The starting design is a 76-residue minibinder that lays two helices against its target, the ribosomal silencing factor RsfS from Lachnospiraceae.

Target sequence: MEKEESRKLAAIAVGALEDKLGRDIKVIEIDEISPLADYFVIATGRNVNQTDAMVEATMEAAEKAGFSPDHIEGHKNGNWTLIDFKGVVVHVFDEEARGFYDLDRIWKDGKQIEPDEL

Starting design: QEEEEEEEEEEKEEQYKRMLKLLFELYKKYKKMAKKAKKNGNEKEFKQLMIMARIILYFIKKLVAYMARRRRERQQ

This is the structural model for those sequences.
Amino acid sequence: MEKEESRKLAAIAVGALEDKLGRDIKVIEIDEISPLADYFVIATGRNVNQTDAMVEATMEAAEKAGFSPDHIEGHKNGNWTLIDFKGVVVHVFDEEARGFYDLDRIWKDGKQIEPDEL
Amino acid sequence: QEEEEEEEEEEKEEQYKRMLKLLFELYKKYKKMAKKAKKNGNEKEFKQLMIMARIILYFIKKLVAYMARRRRERQQ
Repeated sequence: MEKEESRKLAAIAVGALEDKLGRDIKVIEIDEISPLADYFVIATGRNVNQTDAMVEATMEAAEKAGFSPDHIEGHKNGNWTLIDFKGVVVHVFDEEARGFYDLDRIWKDGKQIEPDEL
Repeated sequence: QEEEEEEEEEEKEEQYKRMLKLLFELYKKYKKMAKKAKKNGNEKEFKQLMIMARIILYFIKKLVAYMARRRRERQQ
């Protein structure tokens, strides 16, 4: 996946997460520090119903733009779902799990991008 | 130019090894915390930490596979 496509997909994911009222949405550009993706997109939902809706909306919006997930982890458990689109990895947490996961420490050298600047 | 490219590839290899080491340390940390949560009867925390460990392991596997493929390509 080219980086321009990854940036487009990251913007699509942010839009879908916002449409479902996701909170604390962060975008981290990680391609210079890791080959795992170009961007992480991170969001928080209040409960399993909202995190499920956020995940479903993200996958639906991505599919309409021609992107299919390569892998999904934790689907429908409610606390942390990972959607791997290759160039973009989307993380959807509930509030409790967001506090336990130390993404900022592992990926601290990544470039945080404001979601509206994508 | 070939010498500069080889130095850049070696720097990337070391960067990926450092990332892999961090991921393994985090994986072990979450597994250890999950064991403590189970011992303390905190089933919700145990399940949450096991999911986190599983996701970290997924990244470890992806990075290891990438490094192996890259090493193979450099030898050809």

The binder's first helix runs past the target's I33 to P35 loop and its Y101, I106 and W107. The second crosses the strands bearing the target's W80, L82 and H91 and reaches the same loop. All structures and outcomes here are model predictions, and experiments might show otherwise. Each design is compared with the parent sequence, the best so far, and substitutions always refer to the binder.

Is predicted binding gained or reduced with Y30Q, I55L and Y66M?

Result: Greatly reduced. In the parent, Y30 rests on the target's Y101, I55 on its E73, W80 and L82, and Y66 on its P35. Losing two rings and reshaping a central side chain may spoil the fit, but the design has no reliable placement to inspect.

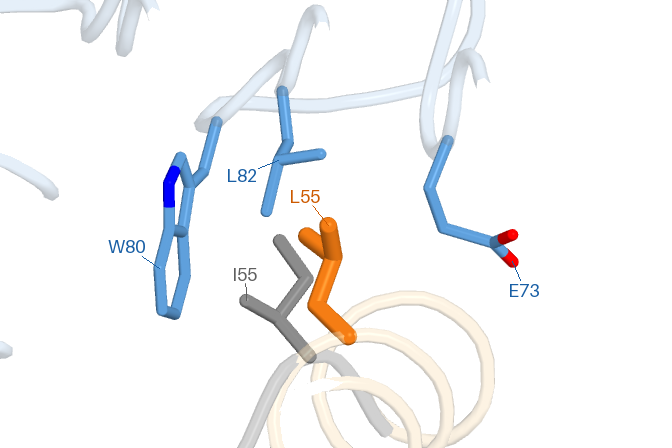
I55L beside the target's E73, W80 and L82, with the old side chain gray, the new one orange and target residues blue. Only one of the repeated predictions is pictured each time, with dashes for its possible hydrogen bonds; the text counts only contacts that most of the models share.

Relative to the parent sequence, is the design with I51T, L63T and Y66K predicted to bind more tightly or more loosely?

Result: More loosely. I51 lies against the target's N77, while L63 and Y66 share its P35. A proline ring offers a nonpolar surface, which threonine and lysine probably cover less well, though the new contacts are uncertain.

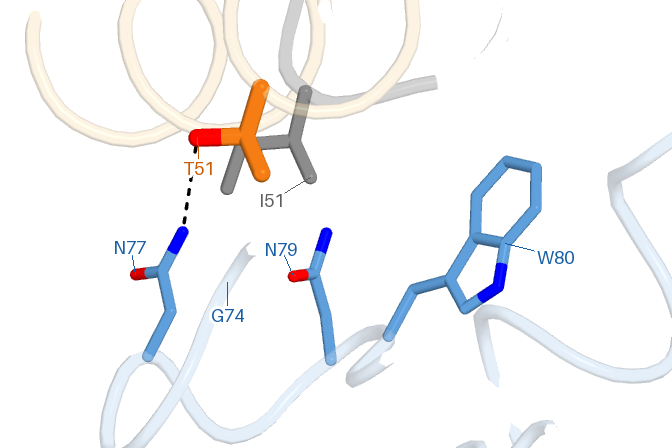
I51T near the target's N77, N79 and W80.

Do L23N, Q48I and K62Q impair predicted binding?

Result: Yes, severely. The parent's L23 only grazes the target's I106, Q48 meets its N79, and K62 touches its L36 while forming a salt bridge with its D84. Glutamine cannot keep that charge pairing and isoleucine has no polar group, but with the binder's position unresolved, no single cause stands out.

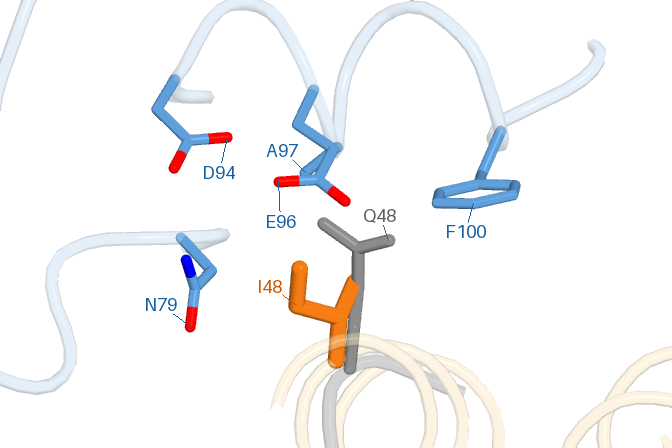
Q48I near the target's N79, E96 and F100.

What is the verdict on L23M with Y30Q: a predicted help, a hindrance, or neither?

Result: A hindrance. Neither new side chain holds a lasting contact, whereas L23 brushed the target's I106 and Y30 leaned on its Y101. The lost ring packing seems the likelier cost, although the substitutions are not tested separately.

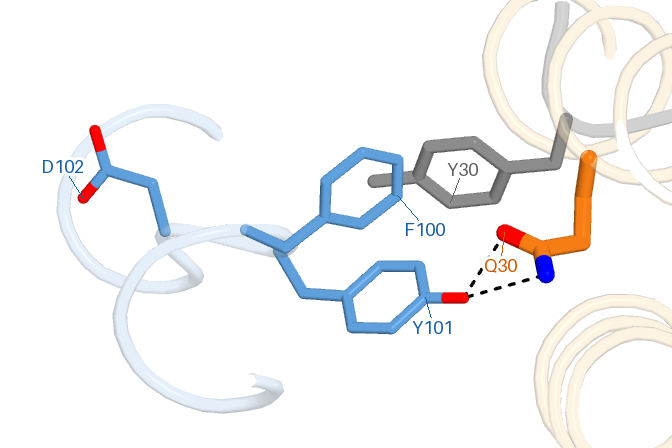
Y30Q near the target's F100, Y101 and D102.

After I55E and Y66F, is the binder expected to bind more or less avidly?

Result: Far less avidly, it seems. No dependable complex emerges. Phenylalanine keeps the ring that meets the target's P35, but glutamate puts a negative charge where I55 sat among the target's W80, L82 and acidic E73. Burial and repulsion could both be costly.

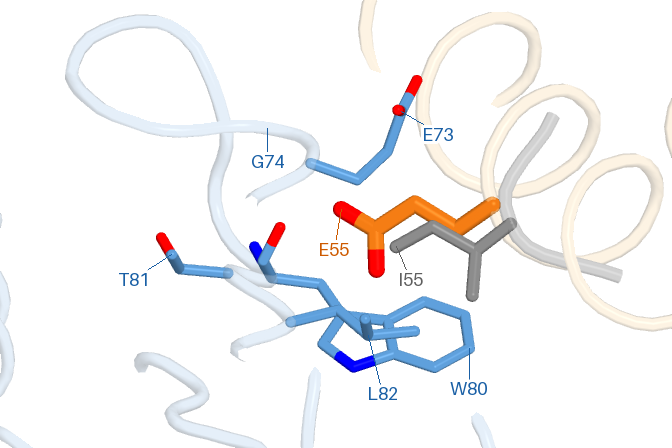
I55E near the target's E73, W80 and L82.

Would I55M with Y58F help or hurt the modelled interaction?

Result: Hurt, and badly. The parent's Y58 lies on the target's H71, L82 and D84 and hydrogen-bonds to that aspartate. Phenylalanine lacks the hydroxyl for this bond, and methionine is longer and more flexible than I55. Either might explain why the design finds no clear seat.

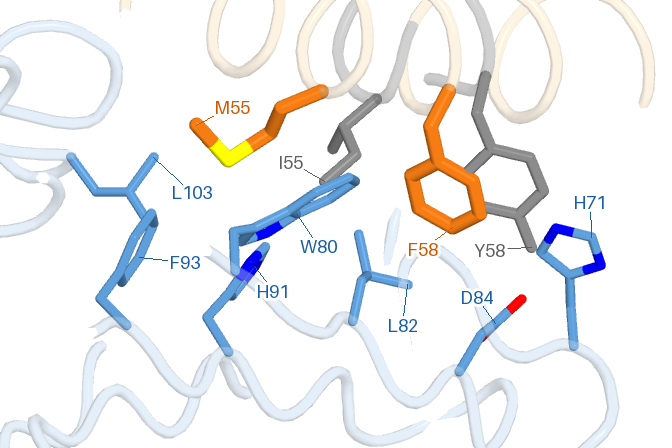
I55M and Y58F near the target's H71, W80, L82 and D84.

Is predicted binding gained or reduced with Y16W, Q48N and K62W?

Result: Gained, by a wide margin. W16 keeps the tyrosine's contact with the target's P35. W62 gives up the salt bridge to the target's D84 but now covers its P35 as well as L36. The shorter N48 stays against the target's N79 and adds a hydrogen bond to its N77. Elsewhere, the binder's K29 and Y30 gain a salt bridge and a hydrogen bond, respectively, with the target's D102.

Broad rings around a nonpolar loop plausibly outweigh the lost charge pair, though the credit belongs to the set. All three carry forward into the new parent sequence.

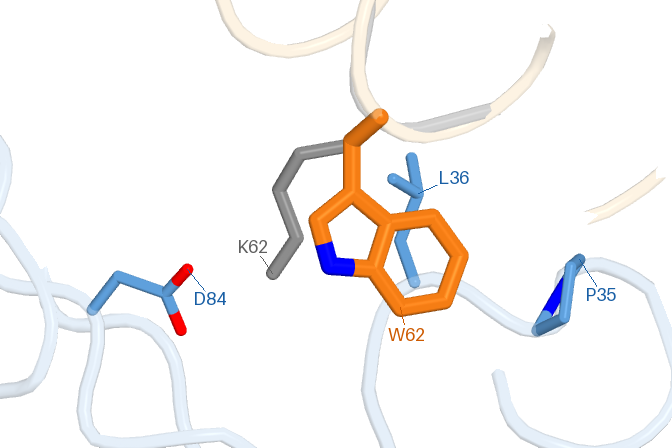
K62W beside the target's P35, L36 and D84.

Against this new parent, is the design with M52Q, W62Y and Y66Q predicted to be a tighter or a looser binder?

Result: Much looser. M52 sits against the target's W80 and R98, W62 on its P35 and L36, and Y66 on its P35. Shrinking one ring and removing another may leave that loop poorly covered, but the modelled arrangement is too uncertain to confirm it.

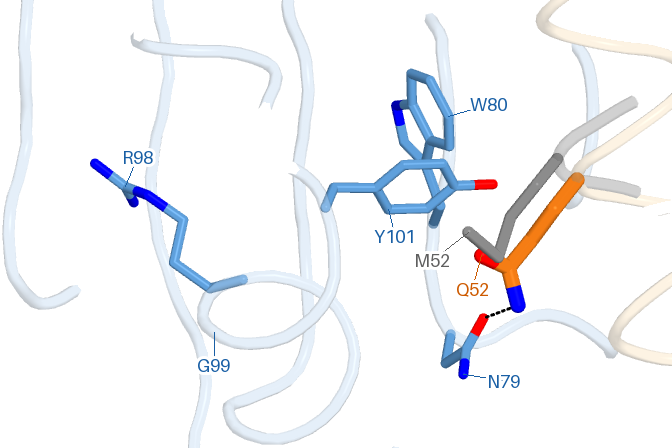
M52Q near the target's N79, W80 and R98.

Do L26M and Y66R impair predicted binding?

Result: Yes, heavily. In this parent, L26 touches the target's D102 and Y66 its P35. Methionine is a fairly mild replacement, while arginine trades a ring on the proline for a flexible, charged chain. That may be the greater disturbance, though no trustworthy placement is available to check.

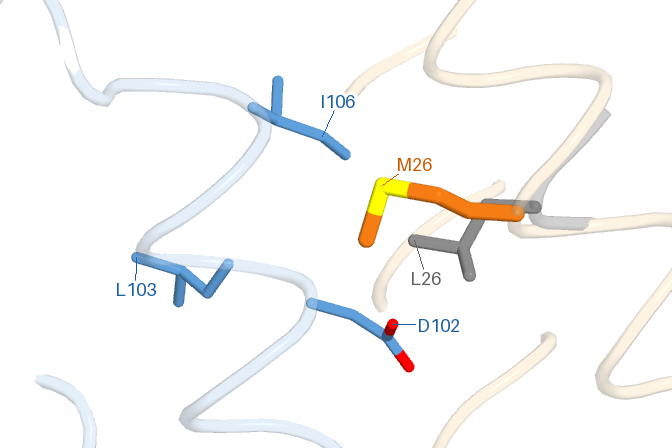
L26M near the target's D102, L103 and I106, with the variant laid onto the earlier design's pose.

Are R54M, F59L and L63V, taken together, a predicted help, a hindrance, or neither?

Result: A major hindrance. R54 forms a salt bridge with the target's E73, F59 nestles among its L36, L82, H91 and W107, and L63 touches its P35. The design fails to settle, perhaps because it loses both a charge pair and nonpolar bulk.

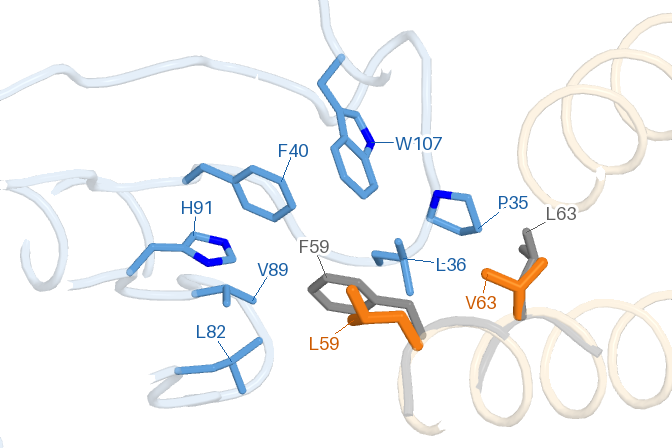
F59L and L63V near the target's P35, L36, L82 and W107, with the variant laid onto the earlier design's pose.

After N48R and F59Y, should we expect more or less avid binding?

Result: Much less avid, apparently. Arginine is far longer than the asparagine that fits against the target's N77 and N79. Tyrosine brings a hydroxyl into the largely nonpolar pocket around F59, where it may lack room or a partner. Both explanations are inferences, since the binder's placement is unclear.

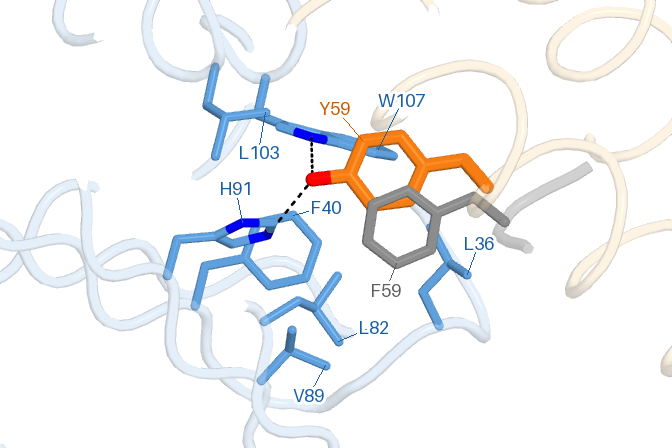
F59Y among the target's L36, F40, L82, H91 and W107.

Would M19S, N48R and L63W help or hurt the modelled interaction?

Result: Hurt, considerably. Serine may be too short to reach the target's S34 and W107 as M19 does, and tryptophan may crowd its P35, where L63 fits. N48R appears again in a design without a credible complex, which casts suspicion on it without isolating it.

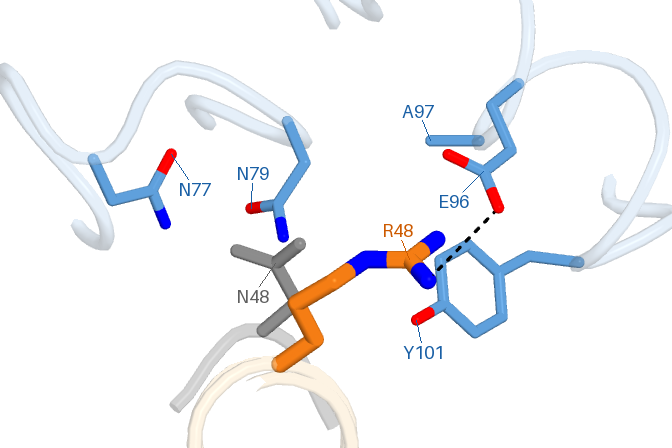
N48R near the target's N77, N79 and E96.

Is predicted binding gained or reduced with W16I, M33Q and L63S?

Result: Sharply reduced. The binder's M33 has only a glancing contact with the target's R98, but W16 and L63 both press on its P35. The new contacts cannot be established, though making both of these side chains smaller probably exposes the proline.

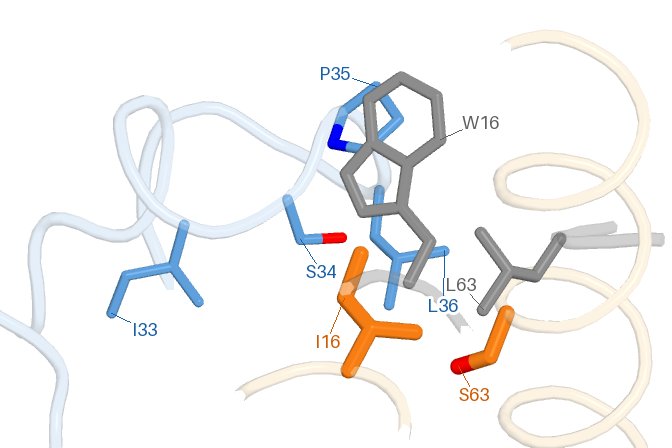
W16I and L63S near the target's S34, P35 and L36.

Relative to the parent sequence, is the design with M19E and I55V predicted to bind more tightly or more loosely?

Result: More tightly. Where methionine simply lay against the target's S34 and W107, E19 hydrogen-bonds to both. A serine hydroxyl and an indole NH are natural donors for a carboxylate. V55 keeps the isoleucine's contacts with the target's E73, W80 and L82, and like isoleucine it branches close to the backbone, unlike the earlier leucine, glutamate and methionine.

The binder's Q15 also gains a hydrogen bond to the backbone of the target's I33, and the backbone of N48 gains one to the target's N79. Both substitutions join the parent sequence, and they share the credit.

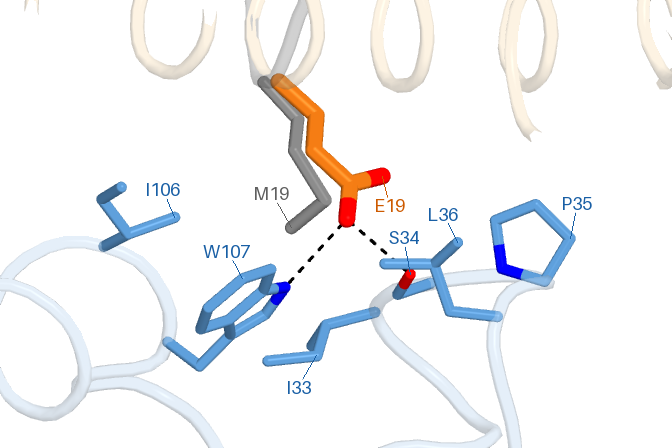
M19E near the target's S34 and W107.

Do L26Y and N48D impair predicted binding?

Result: Yes, greatly. Y26 meets the target's I106, whereas the leucine met its D102. D48 still touches the target's N79, but loses the backbone hydrogen bond and brings a negative charge close to its E96. The binder's Y30 loses its hydrogen bond to the target's D102, and E45 its salt bridge to the target's R98. Repulsion and added bulk may shift the helices, and fresh packing on the target's Y101 and I106 evidently does not compensate.

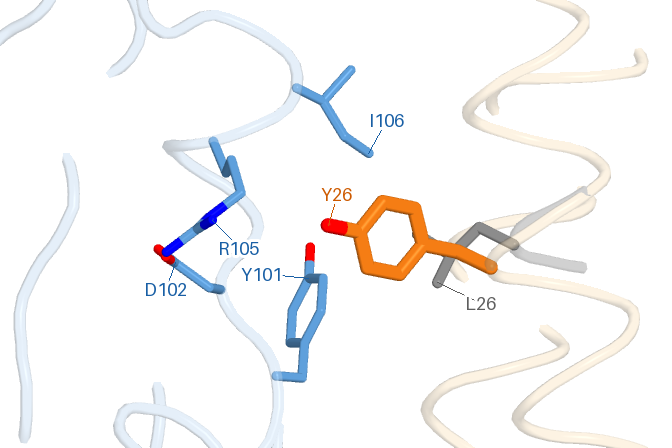
L26Y near the target's Y101, D102 and I106.

What is the verdict on Q15M, K47R and M52E: a predicted help, a hindrance, or neither?

Result: Neither, really. M15 still touches the target's I33 but loses the hydrogen bond to its backbone. Position 47 has no persistent partner before or after. E52 keeps the methionine's packing on the target's W80 and R98, adding a salt bridge to that arginine and a hydrogen bond to the target's N79. Gains and losses may cancel, and the parent sequence stays.

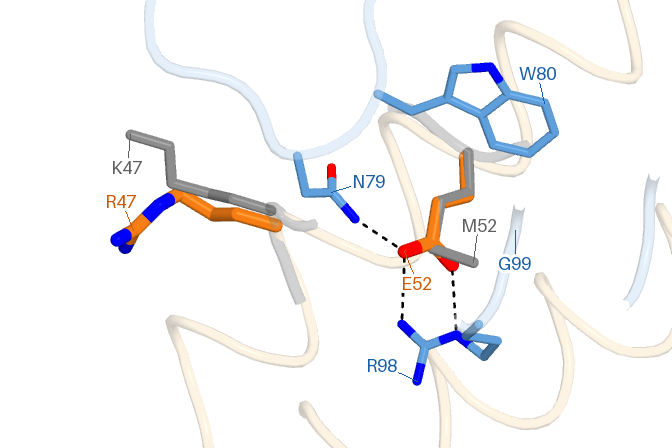
M52E and K47R near the target's N79, W80 and R98.

The best design overall carries Y16W, M19E, Q48N, I55V and K62W. It has a confidently modelled interface and is predicted to bind far better than the start.

Final design: QEEEEEEEEEEKEEQWKRELKLLFELYKKYKKMAKKAKKNGNEKEFKNLMIMARVILYFIKWLVAYMARRRRERQQ

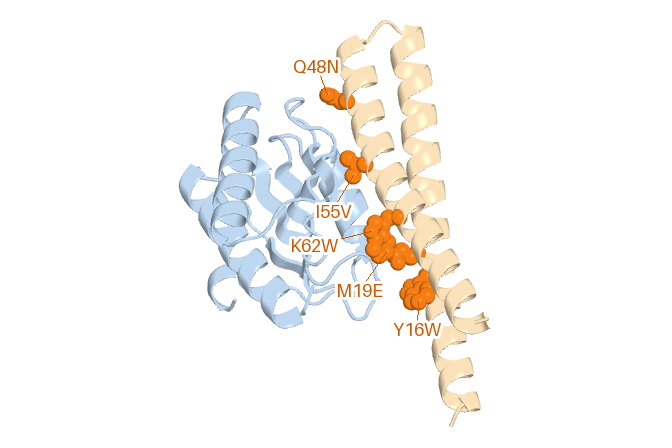
The whole final complex, with the target pale blue, the binder pale orange and side chains that differ from the start as orange spheres.

So what does this target want? Every design changes several positions, so the preferences at each are inferred. The predictions favor enclosing the target's P35 and L36 with the binder's W16, W62, L63 and Y66. Over the strands, they favor phenylalanine at 59, a compact branched side chain at 55, and tyrosine at 58 to reach the target's D84.

Around that core, they favor polar groups with matching partners: the binder's E19 with the target's S34 and W107, N48 with its N79, K29 and Y30 with its D102, R54 with its E73, and E45 with its R98. Position 52 appears to accept methionine or glutamate. The predictions argue against thinning the cover over the target's P35, and against altering the binder's F59, enlarging L26, or putting charge at binder positions 48 and 55.